User: How can a nanobody grip a site where greasy and aromatic side chains lie among polar groups that water would otherwise solvate? My target is a Cyanovirin-N domain-containing protein from Fusarium.

Target: MHVSSTLLLPLSLVAFSSALRTGCRDGEVAVGTWQTCTLGDPRGGPSCGDLHATIYANDCGMISYSRNEGDICDVDGGWPSGYGLRCDNNNPSIAYTTGGNFGNCYRKGTNCSPIPFTHYYASWCCSRL

Starting nanobody: QVQLVESGGGSVQAGGSLRLSCAASGSTSSIKLMGWFRQAPGKEREGVAALSTSDGKTYYANSVKGRFTVSLDNAKNTVYLQMNSLKPEDTALYYCAATALDLRDDGYYNPEGYWGQGTQVTVSA

Predicted structure:
């Protein structure tokens, strides 16, 4: 029972009914980015910078991200020890985590919801190797 | 957990200035961005200004560049919005907002958004 989660979270039934997921299969991870944005015009596109390659759990939790600015396959280093991405032909091929490695990556267009100043995009799913 | 409390709103004549403050409390070391949104009656909420706590980089909506300045006092965990050369079009409810990466028990991070209650700014012609 998650009674404690209702004490820390608003008592919003919406949170229970719309839990975020990447759309990847059970046991997979997602690969994408998070990005700092100001939301000056929600329909006209915000001013964005600070793009970071990111590995997501299926509940949109951030397993890890590179501290260096860069897109998924453009970033060089910046990962905590044991985490990272390998790319082949500008596509992610392996996601490294301390809990195991994930490969056989495929495109899956999914988005974790934005929060203030930040957009979260998960664009690949990778299966446990 | 982060709490945000705004202050400094009020009424001012066009051409005037106001300074908004937003004090953050709780798990403030997890905050990665702080800043301001606003919402005028009948309009969608829009971002105004933001500041990254890691490198101090600032971001501004085009409509406020050169007139508004966002800044951070790390010792007080307080972000400010200095608003100069105010126009009637700046009339809105101003919200402080923050993005944090909250550490989970499994070592992953939850990105979380926090909002203040808002403070009214009214600019008379």
């Amino acid at each position: 029972m998650h009674v404690s989660s209702t004490l820390l979270l608003p008592l919003s039934l919406v949170a229970f009914s719309s839990a975020l997921r990447t759309g990847c299969r059970d046991g997979e991870v997602a690969v994408g980015t998070w990005q700092t944005c100001t939301l000056g015009d929600p329909r006209g596109g915000p001013s964005c910078g600070d793009l970071h390659a990111t590995i997501y759990a299926n509940d949109c939790g951030m397993i890890s991200y590179s501290r260096n600015e860069g897109d998924i396959c453009d970033v060089d280093g910046g990962w905590p020890s044991g985490y990272g991405l390998r790319c082949d032909n500008n596509n992610p091929s392996i996601a490294y985590t301390t809990g195991g490695n994930f490969g056989n990556c495929y495109r899956k267009g999914t988005n974790c919801s934005p929060i203030p100043f930040t957009h979260y995009y998960a664009s690949w799913c990778c299966s446990r190797l | 957990q982060v709490q945000l409390v705004e202050s400094g709103g009020g009424s001012v004549q066009a051409g005037g200035s106001l300074r908004l403050s937003c004090a953050a409390s709780g798990s403030t070391s997890s905050i990665k961005l702080m800043g301001w949104f606003r919402q005028a009656p009948g309009k969608e909420r829009e971002g105004v200004a933001a500041l990254s706590t890691s490198d101090g980089k600032t971001y501004y909506a085009n409509s406020v560049k050169g007139r508004f300045t966002v800044s951070l006092d790390n010792a007080k965990n307080t972000v400010y919005l200095q608003m100069n050369s105010l126009k009637p079009e700046d009339t809105a409810l101003y919200y402080c907002a923050a993005t944090a990466l909250d550490l989970r028990d499994d070592g992953y991070y939850n990105p979380e958004g926090y909002w203040g209650q808002g403070t009214q700014v009214t600019v008379s012609a």

Advisor: It has to cover the nonpolar surfaces while leaving polar groups either wet or hydrogen-bonded. All the structures and outcomes here are computed predictions, judged at the interface, rather than measurements. Numbering is sequential along each chain, not an antibody scheme, and each design is compared with the template, the best one so far.

User: What does T99Q in CDR3 do?

Advisor: Predicted affinity is about unchanged. Threonine rests against target I115 and hydrogen-bonds to the backbone of P116. Glutamine keeps I115, reaches target T118 and bonds to Y120 instead, apparently an even trade. The template stays.

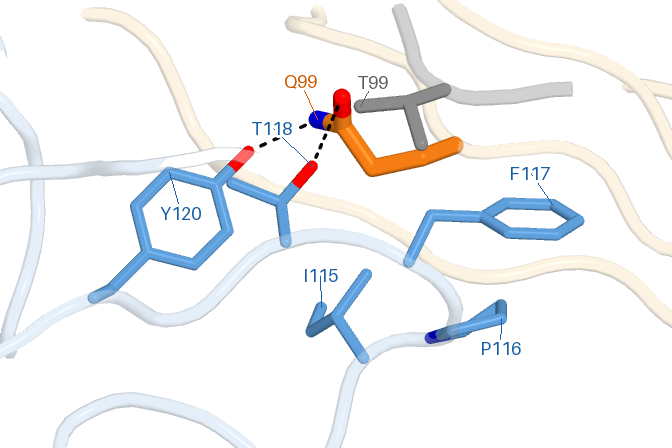
T99Q near target I115, P116 and Y120, with the old side chain gray, the new one orange and target residues blue. Throughout, dashed lines are the polar contacts of just the one model drawn; only those that persist from model to model count as bonds in the text.

User: What about T99V, N110T and G113I together?

Advisor: This CDR3 combination scores level with the template and is not kept. Valine trades threonine's contacts for target F117, position 110 loses its faint touch on target G61, and isoleucine lies against target I115 and F117. The binder shifts, gaining contacts with target W34, S47 and Y120, while binder F37 leaves target P116 and binder P111 leaves target M62. Gains and losses may cancel.

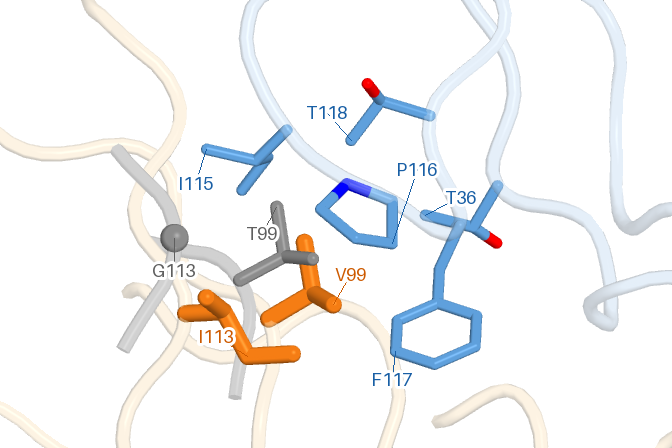
T99V and G113I with target I115, P116 and F117.

User: And T99V alone?

Advisor: Predicted affinity increases, making this the template. A methyl replaces the hydroxyl, giving up target I115 and the bond to P116 for contact with the F117 ring. A compact nonpolar group plausibly suits that ring better than threonine or glutamine. One or both companion mutations in the previous design therefore seem to offset this benefit.

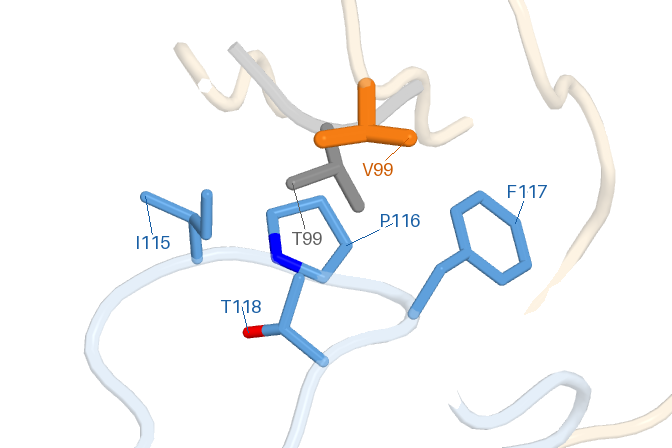
T99V beside target I115, P116 and F117.

User: How does G113R fare?

Advisor: It scores far below the template. Glycine, late in CDR3, only grazes target I115 and P116. Arginine leans on I115, but the binder moves: its L33 and A50 lose target F117, and its F37 loses P116. New contacts with target L39 and W34 apparently cannot compensate, so glycine stays.

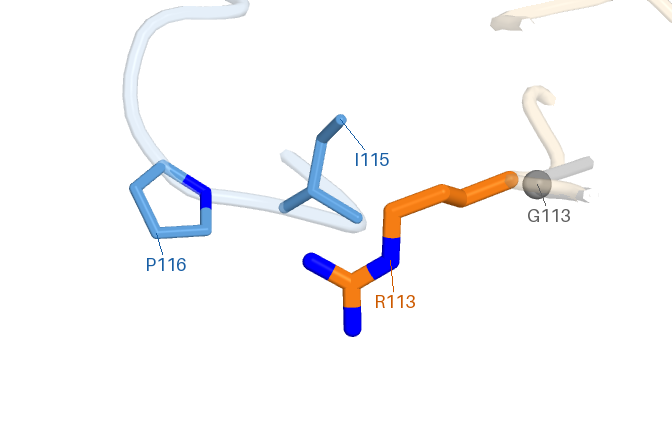
G113R by target I115 and P116, with the old binder laid onto the new pose.

User: What happens with Y59F, Y108N and N110P?

Advisor: The design scores above the template, and all three carry forward. In CDR2, F59 keeps target T38 without the hydroxyl. In CDR3, N108 retains target P80 and adds hydrogen bonds to S64 and the I63 backbone, while P110 settles on target M62, which asparagine only skims. The pose also shifts, bringing binder L101 to target W34. Polar pairing and a stiffer loop could both help, but no mutation can be credited alone.

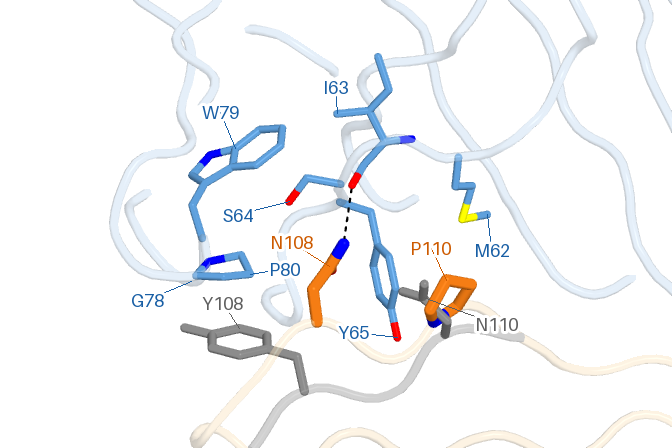
Y108N and N110P with target M62, I63, S64 and P80.

User: Does D105S change anything?

Advisor: Predicted affinity holds steady, and the template keeps aspartate. This CDR3 residue lies against target R67, which serine hardly reaches. Despite the opposite charges, the pairing seems to contribute little.

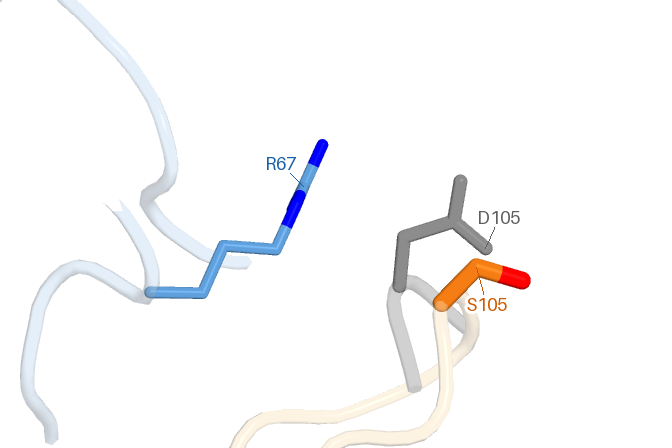
D105S next to target R67.

User: What about L33V in CDR1?

Advisor: It scores about the same, so leucine stays. Valine keeps target F117 and adds T38, while other binder residues pick up target L39 and R67. A smaller hydrocarbon seems adequate here, though the added contacts bring no clear gain.

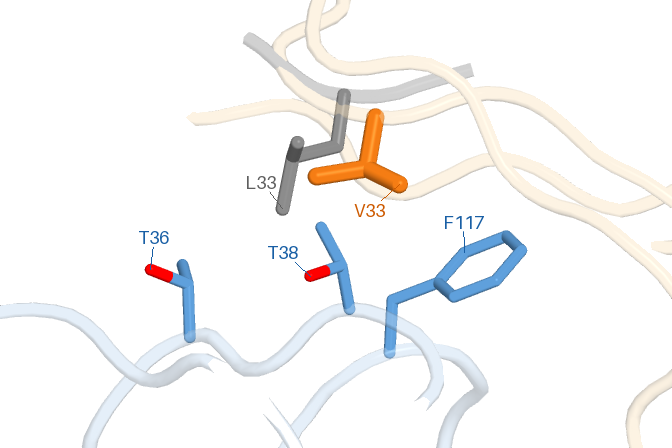
L33V with target T36, T38 and F117.

User: And A50Y, A97V and N108Y together?

Advisor: Predicted affinity decreases sharply, and none is kept. In the template, A50 in CDR2 meets target T38 and F117, A97 in CDR3 meets target P116 and F117, and binder N108 supplies hydrogen bonds. The variant cannot be placed reliably, so its contacts are unknown. Enlarging both alanines may crowd F117, but that cannot be separated from losing asparagine.

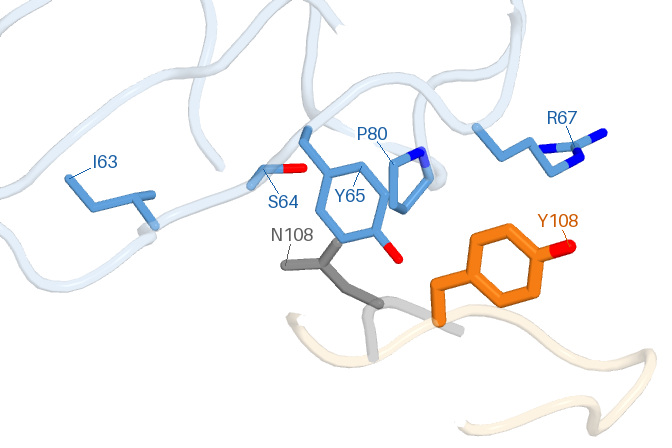
N108Y near target I63, S64 and P80, with the variant laid onto the earlier design's pose.

User: What does L101F do?

Advisor: Predicted affinity increases, and this becomes the template. Like leucine, phenylalanine at this CDR3 position contacts target W34 and T36, and binder L103 now reaches target H52. The broad ring probably fits against the tryptophan better.

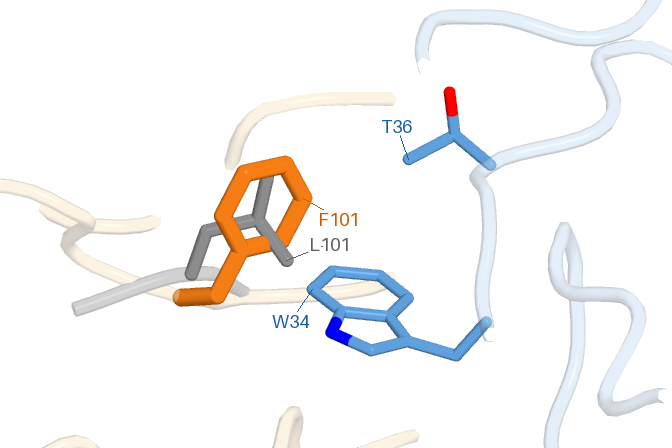
L101F against target W34 and T36.

User: How does G113V compare?

Advisor: It falls far below the template and is dropped. Valine contacts target P114 and I115, where glycine just brushes the loop, and the binder repositions. Despite new contacts elsewhere, binder A97 loses target P116 and F117, and binder F101 loses target T36. Even a modest side chain seems hard to accommodate in the template's pose.

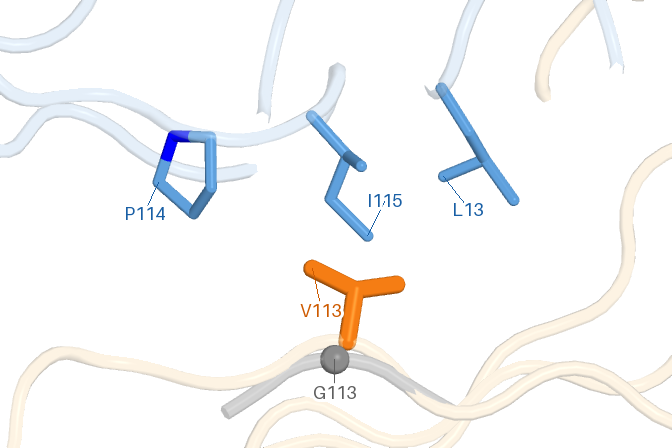
G113V with target L13, P114 and I115, the old binder laid onto the new pose.

User: What about F101R?

Advisor: There is a large decrease in predicted affinity, so phenylalanine stays. Arginine loses target W34 and scarcely meets T36. In the altered pose, binder P110 gains target W34 and Y65, but binder L103 leaves H52 and Y65. A flexible, charged chain appears a poor substitute for the ring.

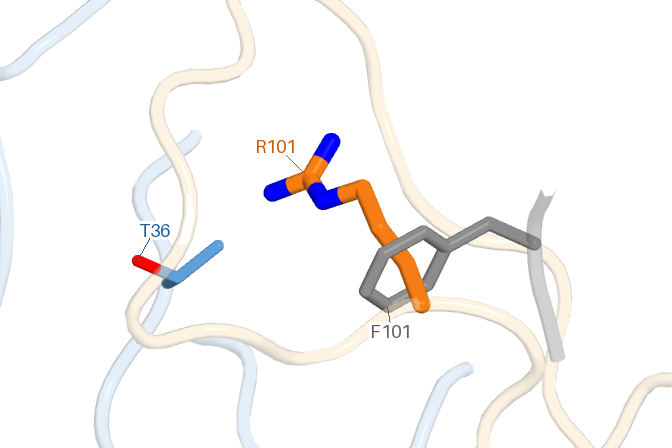
F101R by target T36, with the old binder laid onto the new pose.

User: And P110S?

Advisor: This scores far below the template, which keeps proline. Serine makes only glancing contact with target M62, where proline sits snugly. Hydrogen bonds to target S64 and R67 appear elsewhere, but binder L33 loses target T36 and binder L103 loses H52 and Y65. Proline may both cover the methionine and hold CDR3 in shape.

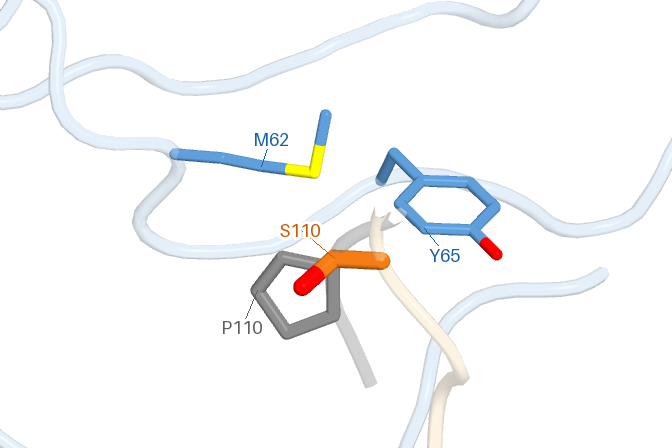
P110S near target M62 and Y65.

User: What comes of L103I?

Advisor: Predicted affinity decreases, and leucine remains. The CDR3 side chain keeps target Y65 but exchanges H52 for R67. Since the two residues are isomers, shape is the likely cause: branching next to the backbone may steer isoleucine away from the histidine.

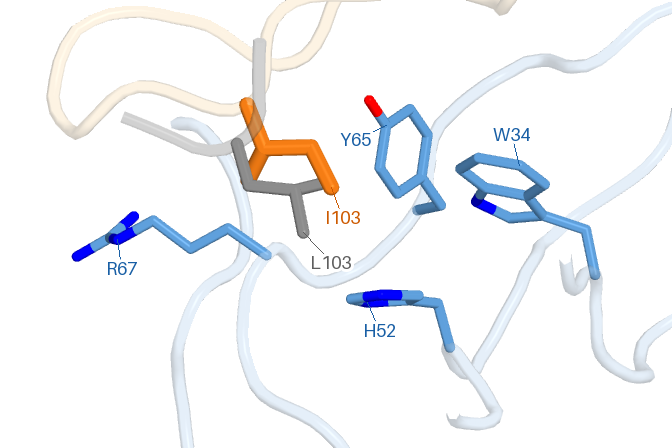
L103I among target H52, Y65 and R67.

User: How about L33T?

Advisor: The design scores far below the template and is set aside. Leucine in this template spans target T36, T38 and F117, while threonine keeps only F117. Binder N108 also loses its bonds to the backbone of target Y65 and G78, its current partners, although contacts with target S47 and R67 appear elsewhere. Similarly sized valine is tolerated in an earlier template, so polarity is the likelier problem.

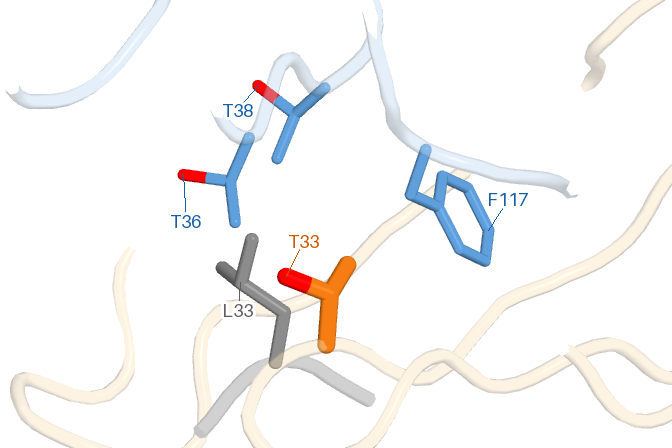
L33T with target T36, T38 and F117.

User: What does Y114W do?

Advisor: Predicted affinity decreases, so tyrosine stays. At this end of CDR3, either ring only grazes target P116, and local contacts do not explain the result. Binder F37 gains target L39, while binder N108 loses its bonds to target Y65 and G78, suggesting an indirect effect.

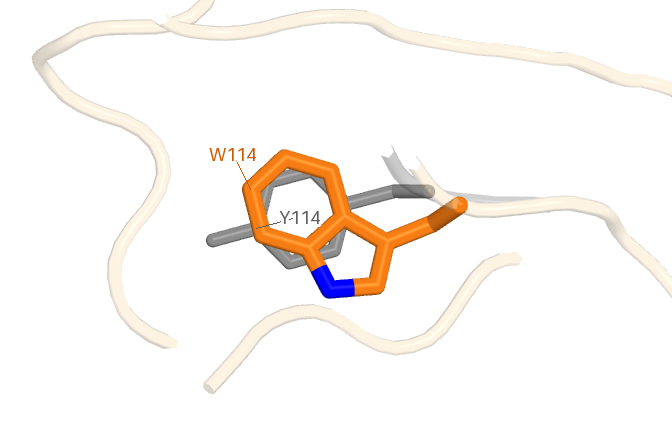
Y114W, with no target residue close enough to be drawn.

User: And G113I alone?

Advisor: It scores far below the template and is not adopted. No dependable pose emerges to show what replaces glycine's light touch on target I115 and P116. Crowding would fit the arginine and valine results. The earlier combination containing G113I scores level with the start, but in a shifted pose, so the cost may depend on the surrounding loop.

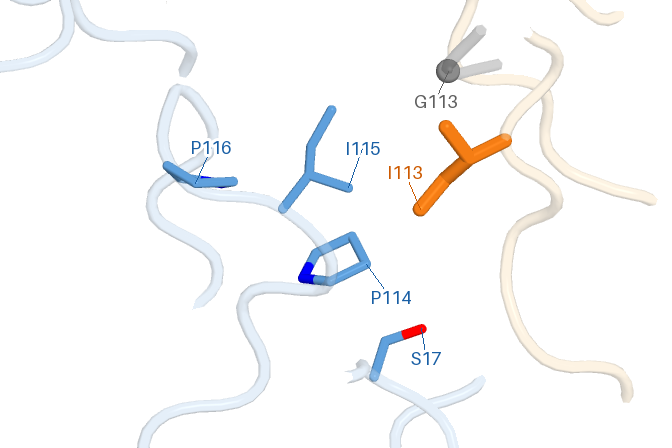
G113I with target S17, P114, I115 and P116.

User: Which design is best overall?

Advisor: The one carrying Y59F, T99V, L101F, Y108N and N110P. It scores far above the start, and its interface is predicted with confidence.

Final nanobody: QVQLVESGGGSVQAGGSLRLSCAASGSTSSIKLMGWFRQAPGKEREGVAALSTSDGKTFYANSVKGRFTVSLDNAKNTVYLQMNSLKPEDTALYYCAAVAFDLRDDGNYPPEGYWGQGTQVTVSA

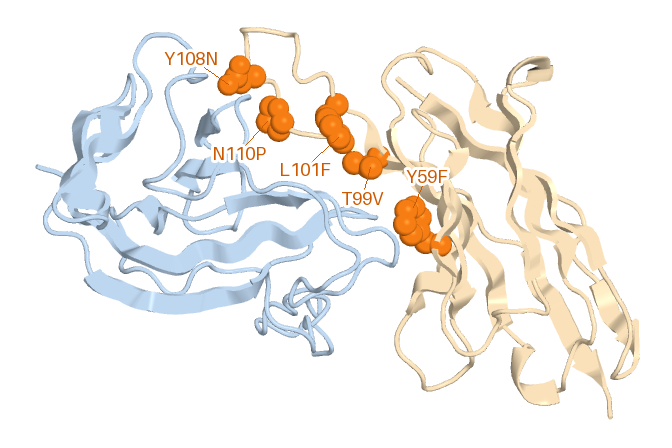
The final complex, with the target pale blue, the binder pale orange and side chains that differ from the start as orange spheres.

User: So what does this target want from a binder?

Advisor: The predictions favor a nonpolar cradle around target P116 and F117, built from binder L33, F37, A50, A97, V99 and W115, with F59 on nearby target T38. Leucine or valine suits position 33, and valine suits 99. Along CDR3, they favor an aromatic ring at 101 against target W34, leucine at 103 against target H52 and Y65, and proline at 110, beside P111, on target M62. Asparagine at 108 offers hydrogen bonds to the target backbone, though its contribution is never isolated.

They disfavor threonine at 33, arginine at 101, isoleucine at 103, serine at 110 and tryptophan at 114. Position 113 is best left as glycine and, less certainly, 50 and 97 are best left small.